# Reshaping a minibinder against Vulcanisaeta adenylate kinase

The target was adenylate kinase from Vulcanisaeta. Its site was largely helical and mixed hydrophobic side chains with many acidic ones.

Target sequence: MVRLLITGSPGVGKTTVAVELSKVFNAVLVDINDVIKPLLRWDPKLLTNYVIDEGKARELIAKKLSGLQSYIIDTVAINLIDRSLIDWCVVLRLNPTELMRRLLMRNWPRCKVVENVLAEVVGSSLSMAIDLFGRDKVIEVDTTGRDVQDIVKYIVNHVSSGNGVIGVVDWLDLLDTDFLVSLSREMDECQA

Starting minibinder, 83 residues: MKSKEEFKKMLKKLREAHQTLLEEMRKIGSSISSEEYQELLSEFERRGTKKVIKAYDEDEEDFSASFDEEFEEILRKLRRFAQ

Here is the predicted structure of the unmutated complex.
Amino acid sequence: MVRLLITGSPGVGKTTVAVELSKVFNAVLVDINDVIKPLLRWDPKLLTNYVIDEGKARELIAKKLSGLQSYIIDTVAINLIDRSLIDWCVVLRLNPTELMRRLLMRNWPRCKVVENVLAEVVGSSLSMAIDLFGRDKVIEVDTTGRDVQDIVKYIVNHVSSGNGVIGVVDWLDLLDTDFLVSLSREMDECQA
Amino acid sequence: MKSKEEFKKMLKKLREAHQTLLEEMRKIGSSISSEEYQELLSEFERRGTKKVIKAYDEDEEDFSASFDEEFEEILRKLRRFAQ
């Protein structure tokens, strides 16, 4: 019986990892957006969906998951998942330079790309997961330069041993400061 | 201009403030709508990034105090949703 939440910055590869984990664990892959579809609205300014009633969304999700013994969820909206419904929150991290390249290939506006890359630089998804689920339920994974099977093996090992892991990467220590300055200036310009 | 090490320290302070903001938002729970949540996060990111760049370029001596004052302003806005 396994209940996994896979999260990370948009473009990090959550769905690919979640699909492979569902095969390994023989677990149901749950699409949260299907569950809460009546509550989703599109924001044309931010180019993203938002939830009009988060309390109801949490209820619908809890109801769907309560009927399942083993499941895997991949979402950025981890605030909608009650901590009692998961065993592990897996946070996928990716080098912000590579993340930027991937997001630009999605034809996202540059300002949306910069905002999401800066969020990965400061570790927003990791901070949110730790706040919501506690450090002992978090498995942080640096996906940079690794194929999906190595990432899956790493996650399975931590799940099997019952050990969380955080502090795997700190992009503020690892990245070239010139890149950090350029990214920060671009973000400031986007908000003009 | 400040040094590159000081720039990284300012970004680390921004990260710590972001962590505090997330914690405070969780404490408020459903008192804040998704739209209000996103608007406040956007304001925090905008003002924080602008503050860091300005302090870096201008070699601002009082960055930490000035940043804390602006961040507290954002926290006060958040707390009004709980009232």

All structures and outcomes here were computed, and none was confirmed by experiment.

The binder's first helix lay along target residues 122–131 and 170–181, while its second met the target helix running from Val181 to Gln191 and passed near target Glu115. Each trial mutated the parent sequence, meaning the best design up to that point, and was compared with it.

## Trial 1: threonine at 34, asparagine at 53

Threonine in place of Ser34 and asparagine in place of Ile53 ranked worse. Both added hydrogen bonds, to target Glu54 and Ser184 respectively, but binder Phe7 and Thr49 lost some packing. Polar groups must shed water to pair up, so the new bonds may have gained little.

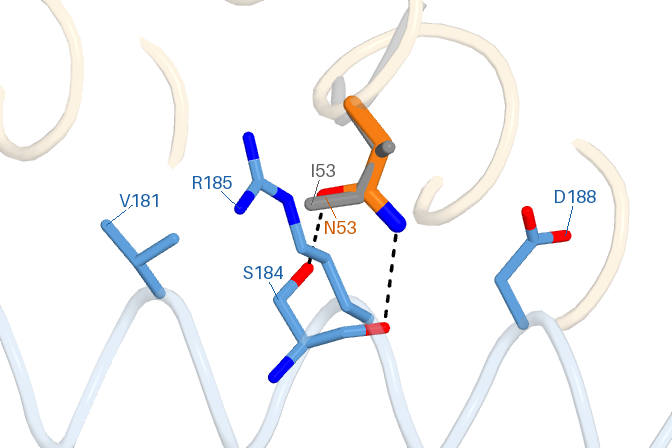
Asparagine (orange) in place of Ile53 (gray), with target Ser184, Arg185 and Asp188 in blue. Throughout, dashed lines are the polar contacts of just the one model drawn; the text follows the consensus of the predictions, so the two can differ.

## Trial 2: histidine at 34, methionine at 53

With histidine in place of Ser34 and methionine in place of Ile53, the modelled interface improved. Where serine had only grazed the target, histidine hydrogen-bonded to its Asp43 and lay against its Tyr50. The longer methionine kept isoleucine's contacts with target Ser184 and Arg185 and also reached Asp188. Either could have helped, and both entered the parent sequence.

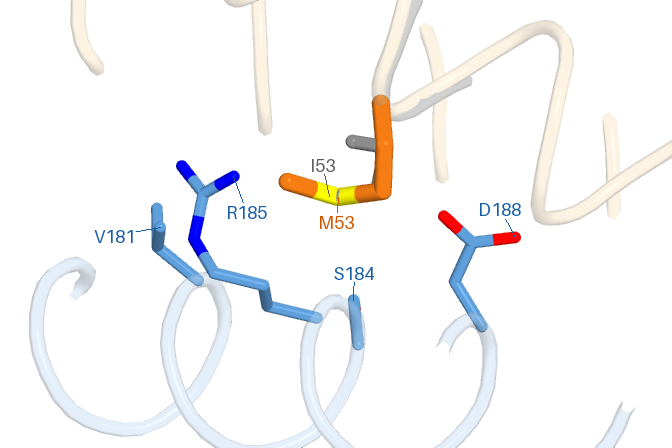
Methionine in place of Ile53, beside target Ser184, Arg185 and Asp188.

## Trial 3: glutamate at 19, serine at 49, valine at 53

Glutamate in place of Gln19, serine in place of Thr49 and valine in place of Met53 ranked far worse. The original residues had met target Ser127 and the helix around Asp188. The variant could not be placed reliably, leaving no new contacts to interpret.

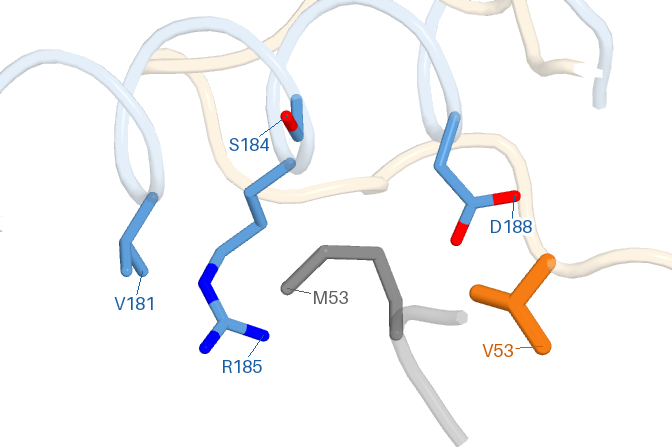
Valine in place of Met53, overlaid on the parent's pose near target Ser184 and Arg185.

## Trial 4: isoleucine at 26, asparagine at 57

Predicted binding was reduced by isoleucine in place of Arg26 and asparagine in place of Asp57. Salt bridges to target Asp131 and Arg185 both disappeared. Isoleucine packed against target Asp131 and Leu132, which apparently did not make up for the lost charge pairing.

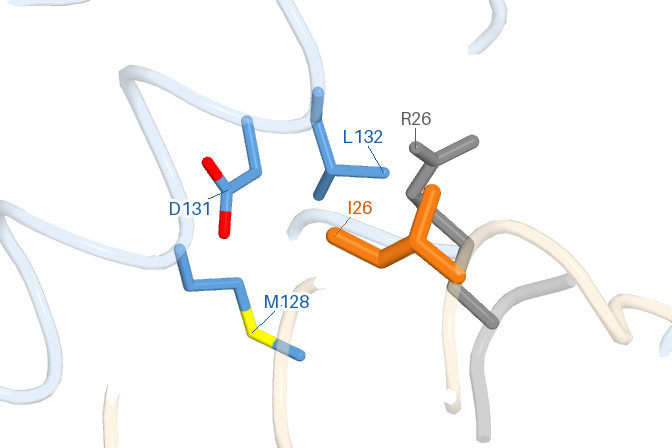
Isoleucine in place of Arg26, near target Met128, Asp131 and Leu132.

## Trial 5: serine at 34, leucine at 38

Serine in place of His34 and leucine in place of Gln38 left predicted binding essentially unchanged, and neither was kept. Serine hydrogen-bonded to target Val51 and Glu54 instead of Asp43. Leucine retained the contact with target Leu46 and took over histidine's contact with Tyr50, so gains and losses may have balanced.

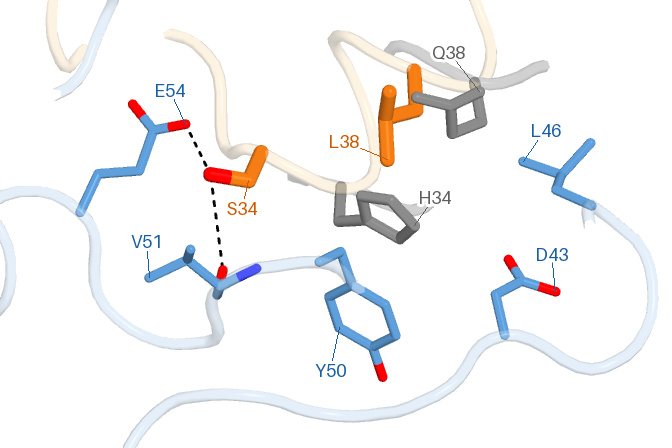
Serine in place of His34 and leucine in place of Gln38, near target Leu46, Tyr50 and Glu54.

## Trial 6: leucine at 12, threonine at 53

Leucine in place of Lys12 and threonine in place of Met53 were predicted to be severely damaging. No dependable arrangement of the complex emerged. Leucine could not have preserved lysine's salt bridge to target Asp173, and threonine offered less hydrophobic surface than methionine, but these causes remained conjectural.

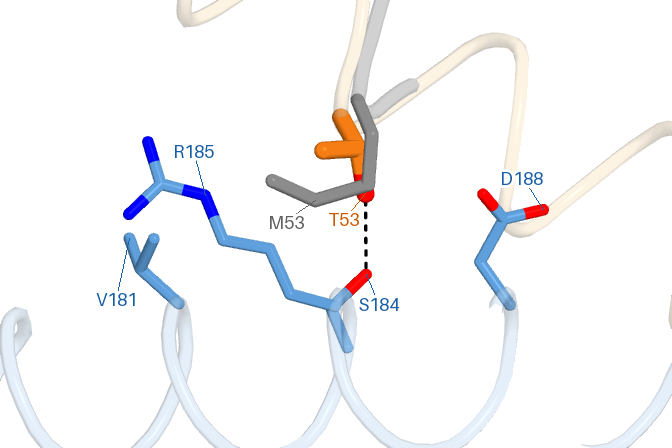
Threonine in place of Met53, beside target Ser184, Arg185 and Asp188.

## Trial 7: glutamine at 12, methionine at 34

The modelled interface deteriorated sharply with glutamine in place of Lys12 and methionine in place of His34. Glutamine lost the salt bridge to target Asp173 and scarcely reached Leu172. Methionine rested on target Glu54, giving up Asp43 and Tyr50. Each mutation deprived a target carboxylate of a partner, a plausible source of the decline.

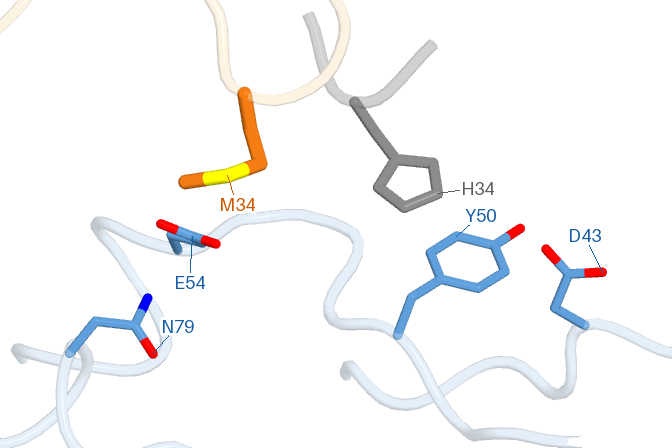
Methionine in place of His34, near target Asp43, Tyr50 and Glu54.

## Trial 8: glutamate at 19, phenylalanine at 38

Glutamate in place of Gln19 and phenylalanine in place of Gln38 ranked about level with the parent sequence, which was retained. Glutamate still hydrogen-bonded to target Ser127, and phenylalanine still lay against target Leu46. Different side chains seemed able to do the same jobs here.

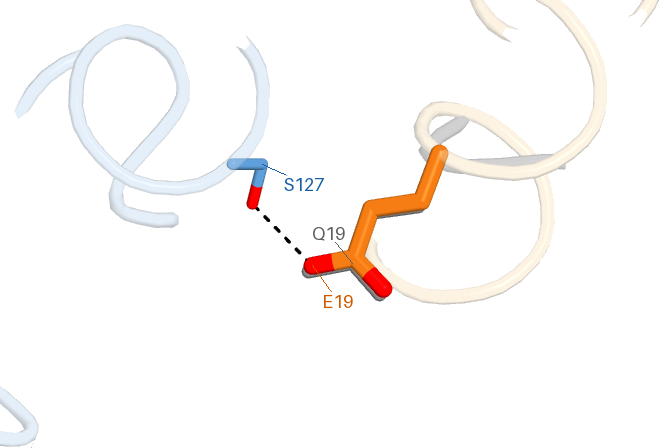
Glutamate in place of Gln19, beside target Ser127.

## Trial 9: glutamate at 4, tyrosine at 53 and 57

Glutamate in place of Lys4, with tyrosines in place of Met53 and Asp57, ranked far worse. The binder's position became uncertain. Possible causes included a new negative charge near target Asp178, crowding by two aromatic rings, and removal of the salt bridge to target Arg185.

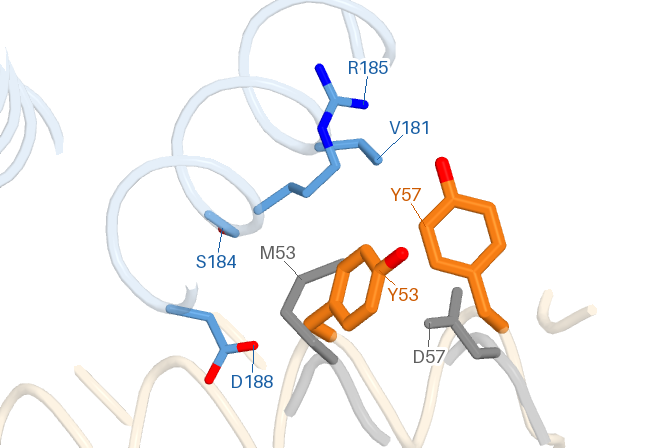
Tyrosines in place of Met53 and Asp57, near target Val181, Arg185 and Asp188.

## Trial 10: glutamine at 8 and 57, tyrosine at 38

Predicted binding fell steeply with glutamines in place of Lys8 and Asp57 and tyrosine in place of Gln38. The model settled on no trustworthy complex. Lysine had donated hydrogen bonds to the target backbone at Leu172 and Leu175, and aspartate had paired with target Arg185. Losing these seemed the likelier cause, since position 38 had accepted an aromatic ring in trial 8.

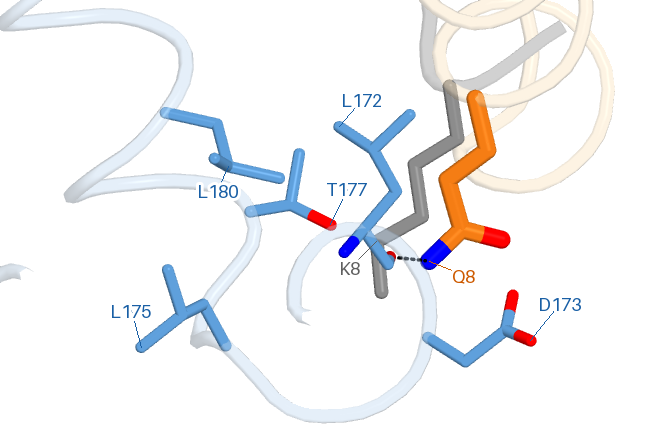
Glutamine in place of Lys8, among target Leu172, Leu175, Thr177 and Leu180.

## Trial 11: proline at 42, glutamate at 49

Proline in place of Ser42 and glutamate in place of Thr49 were predicted to be highly damaging. Contacts could not be assigned with confidence. Proline may have disrupted the binder's second helix, while glutamate brought negative charge to where threonine had touched target Met187 and Asp188.

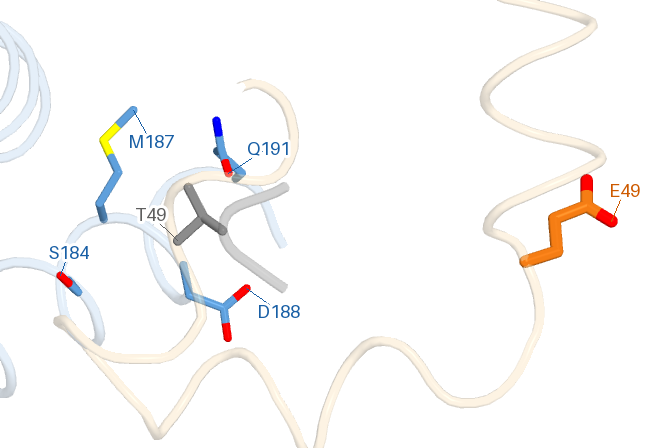
Glutamate in place of Thr49, overlaid on the parent's pose near target Met187 and Asp188.

## Trial 12: tyrosine at 7, glutamine at 50

With tyrosine in place of Phe7 and glutamine in place of Lys50, the modelled interface deteriorated greatly. Tyrosine kept the ring's packing and added hydrogen bonds to target Leu180 and Ser184. Glutamine bonded to target Asp188, which binder Met53 no longer touched. These contacts did not explain so large a loss.

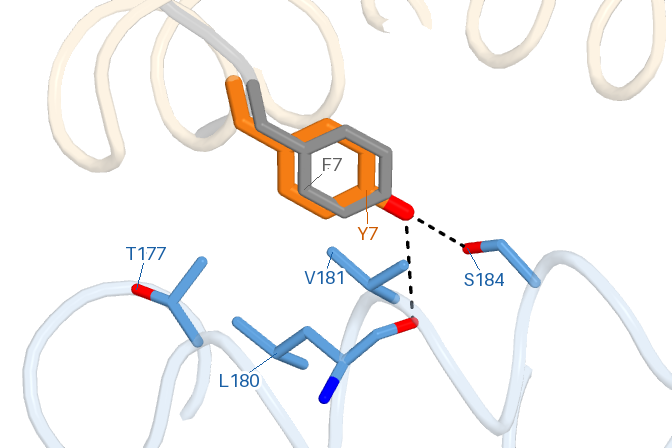
Tyrosine in place of Phe7, among target Thr177, Leu180, Val181 and Ser184.

## Trial 13: isoleucine at 15, tyrosine at 34

Isoleucine in place of Arg15 and tyrosine in place of His34 strongly reduced predicted binding. Packing against target Val122, Leu172 and Tyr50 survived, but arginine's salt bridge to target Asp170 and histidine's hydrogen bond to target Asp43 did not. Trial 5 had lost the latter without evident cost, which cast suspicion on the missing arginine, although tyrosine's bulk could also have mattered.

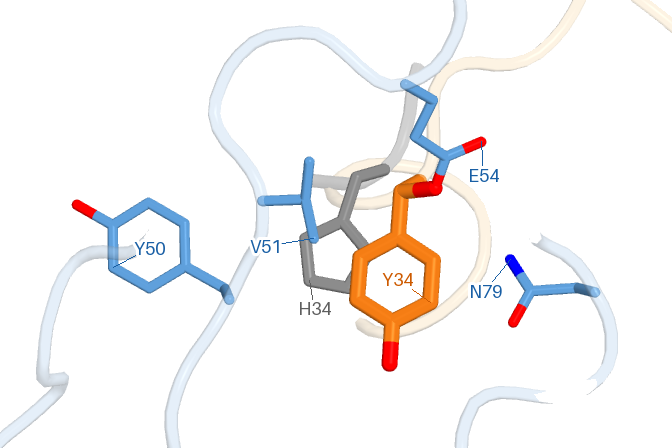
Tyrosine in place of His34 near target Tyr50 and Glu54, with the parent overlaid on the new pose.

## Trial 14: threonine at 11, arginine at 56

Threonine in place of Leu11 and arginine in place of Tyr56 ranked far worse. The binder sat differently, with threonine hydrogen-bonding to target Asp170 and arginine to target Leu172 and Thr177. The original side chains had packed against target Leu172 and Val181, and their nonpolar surfaces may have helped set the binder's orientation.

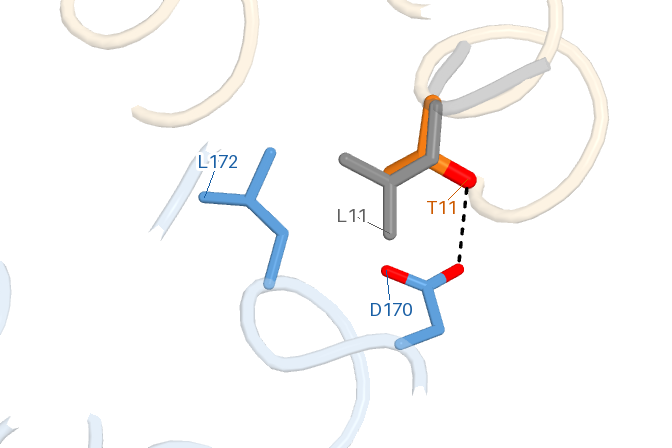
Threonine in place of Leu11 near target Asp170 and Leu172, with the parent overlaid on the new pose.

## Trial 15: arginine at 50, valine at 53

Arginine in place of Lys50 and valine in place of Met53 were predicted to be tolerated, without a clear gain, and were not kept. Valine fell short of target Asp188, while arginine formed a salt bridge there that lysine had not. This suggested either that arginine compensated or that valine alone had not caused the decline in trial 3.

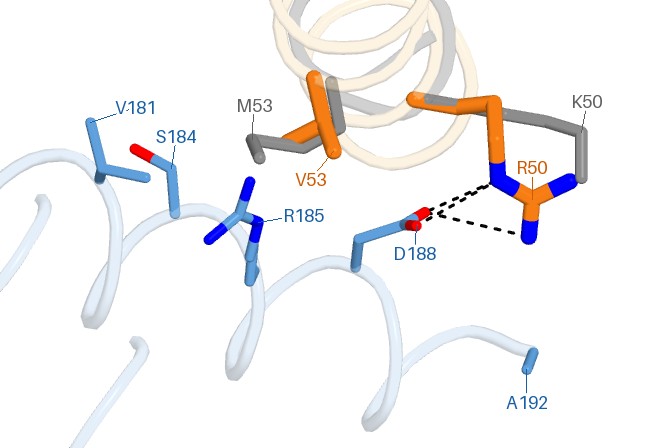
Arginine in place of Lys50 and valine in place of Met53, near target Ser184, Arg185 and Asp188.

## Trial 16: glutamate at 26, arginine at 38

The modelled interface deteriorated with glutamate in place of Arg26 and arginine in place of Gln38. The salt bridge to target Asp131 became a meeting of like charges, consistent with trial 4 in suggesting a preference for positive charge there. The new arginine found no stable partner, and binder His34 lost its bond to target Asp43.

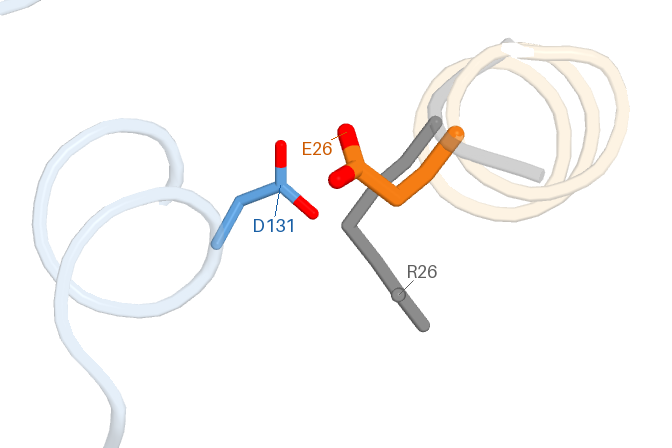
Glutamate in place of Arg26 beside target Asp131, with the parent overlaid on the new pose.

## Trial 17: aspartate at 45, methionine at 50

Aspartate in place of Glu45 and methionine in place of Lys50 ranked worse. The shorter acid remained close to target Glu115, and methionine, like lysine, only brushed target Asp188. The contacts offered no clear cause, though removing a positive charge near this acidic surface may have contributed.

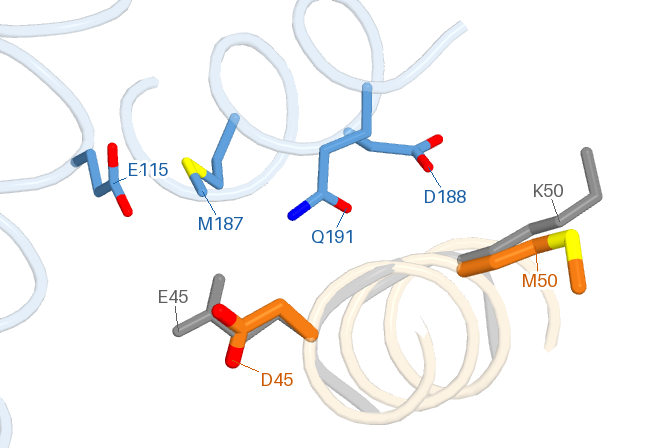
Aspartate in place of Glu45 and methionine in place of Lys50, near target Glu115 and Asp188.

## Trial 18: serine at 34, lysine at 35, leucine at 45

Serine in place of His34, lysine in place of Glu35 and leucine in place of Glu45 greatly improved predicted binding, and all three were kept. Whereas Glu35 had lacked a steady partner, lysine formed a salt bridge with target Asp43 and lay against Tyr50. Serine hydrogen-bonded to target Val51 and Glu54, so both neighbouring patches were now engaged.

Leucine made only glancing contacts, but it removed a negative charge beside target Glu115, probably relieving repulsion. No mutation was tested alone, although serine's return had brought no gain in trial 5, which pointed toward the two charge changes.

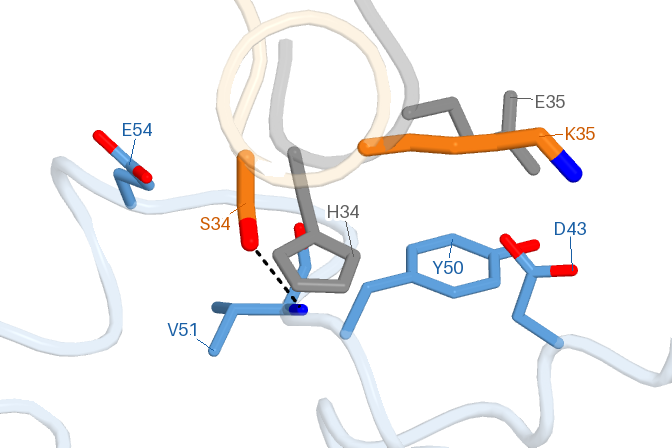
Serine in place of His34 and lysine in place of Glu35 near target Asp43, Tyr50, Val51 and Glu54, with the parent overlaid on the new pose.

## The design with Lys35, Leu45 and Met53

Trial 18 gave the best design, which ranked far better than the start and had a confidently predicted interface. It carried lysine in place of Glu35, leucine in place of Glu45 and methionine in place of Ile53, with position 34 back at serine.

Final sequence: MKSKEEFKKMLKKLREAHQTLLEEMRKIGSSISSKEYQELLSEFLRRGTKKVMKAYDEDEEDFSASFDEEFEEILRKLRRFAQ

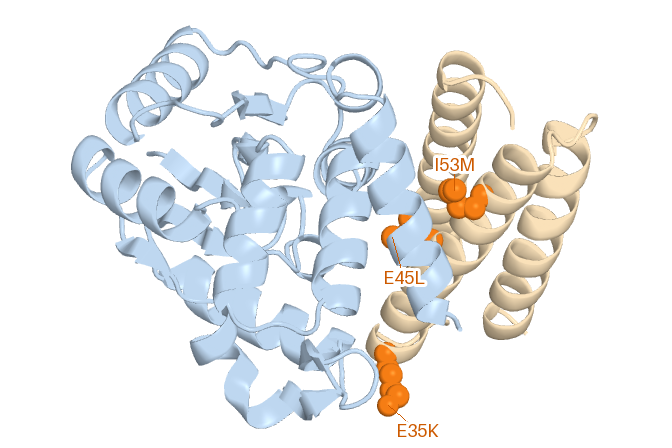
The final complex, with the target pale blue, the binder pale orange and side chains that differ from the start as orange spheres.

## What the predictions favored

Because mutations always came in groups, preferences at single positions were inferences. The clearest theme was positive charge facing the target's acids: binder Lys12, Arg15, Arg26 and Lys35 paired with target Asp173, Asp170, Asp131 and Asp43, respectively. Binder Lys8 gripped the target backbone around Leu172, and binder Asp57 supplied an acid for target Arg185.

Between these charges, the predictions favored nonpolar or aromatic packing from binder Phe7, Leu11 and Tyr56 against the target patch of Leu172, Leu180 and Val181. They also favored a hydrophobic, nonaromatic side chain such as methionine at binder position 53, threonine at 49, an uncharged residue at 45, and serine or histidine at 34. Positions 19 and 38 appeared more permissive.

The changes to avoid, by these predictions, were acids facing target carboxylates, proline within the second helix, and trading salt bridges or hydrophobic packing for extra hydrogen bonds.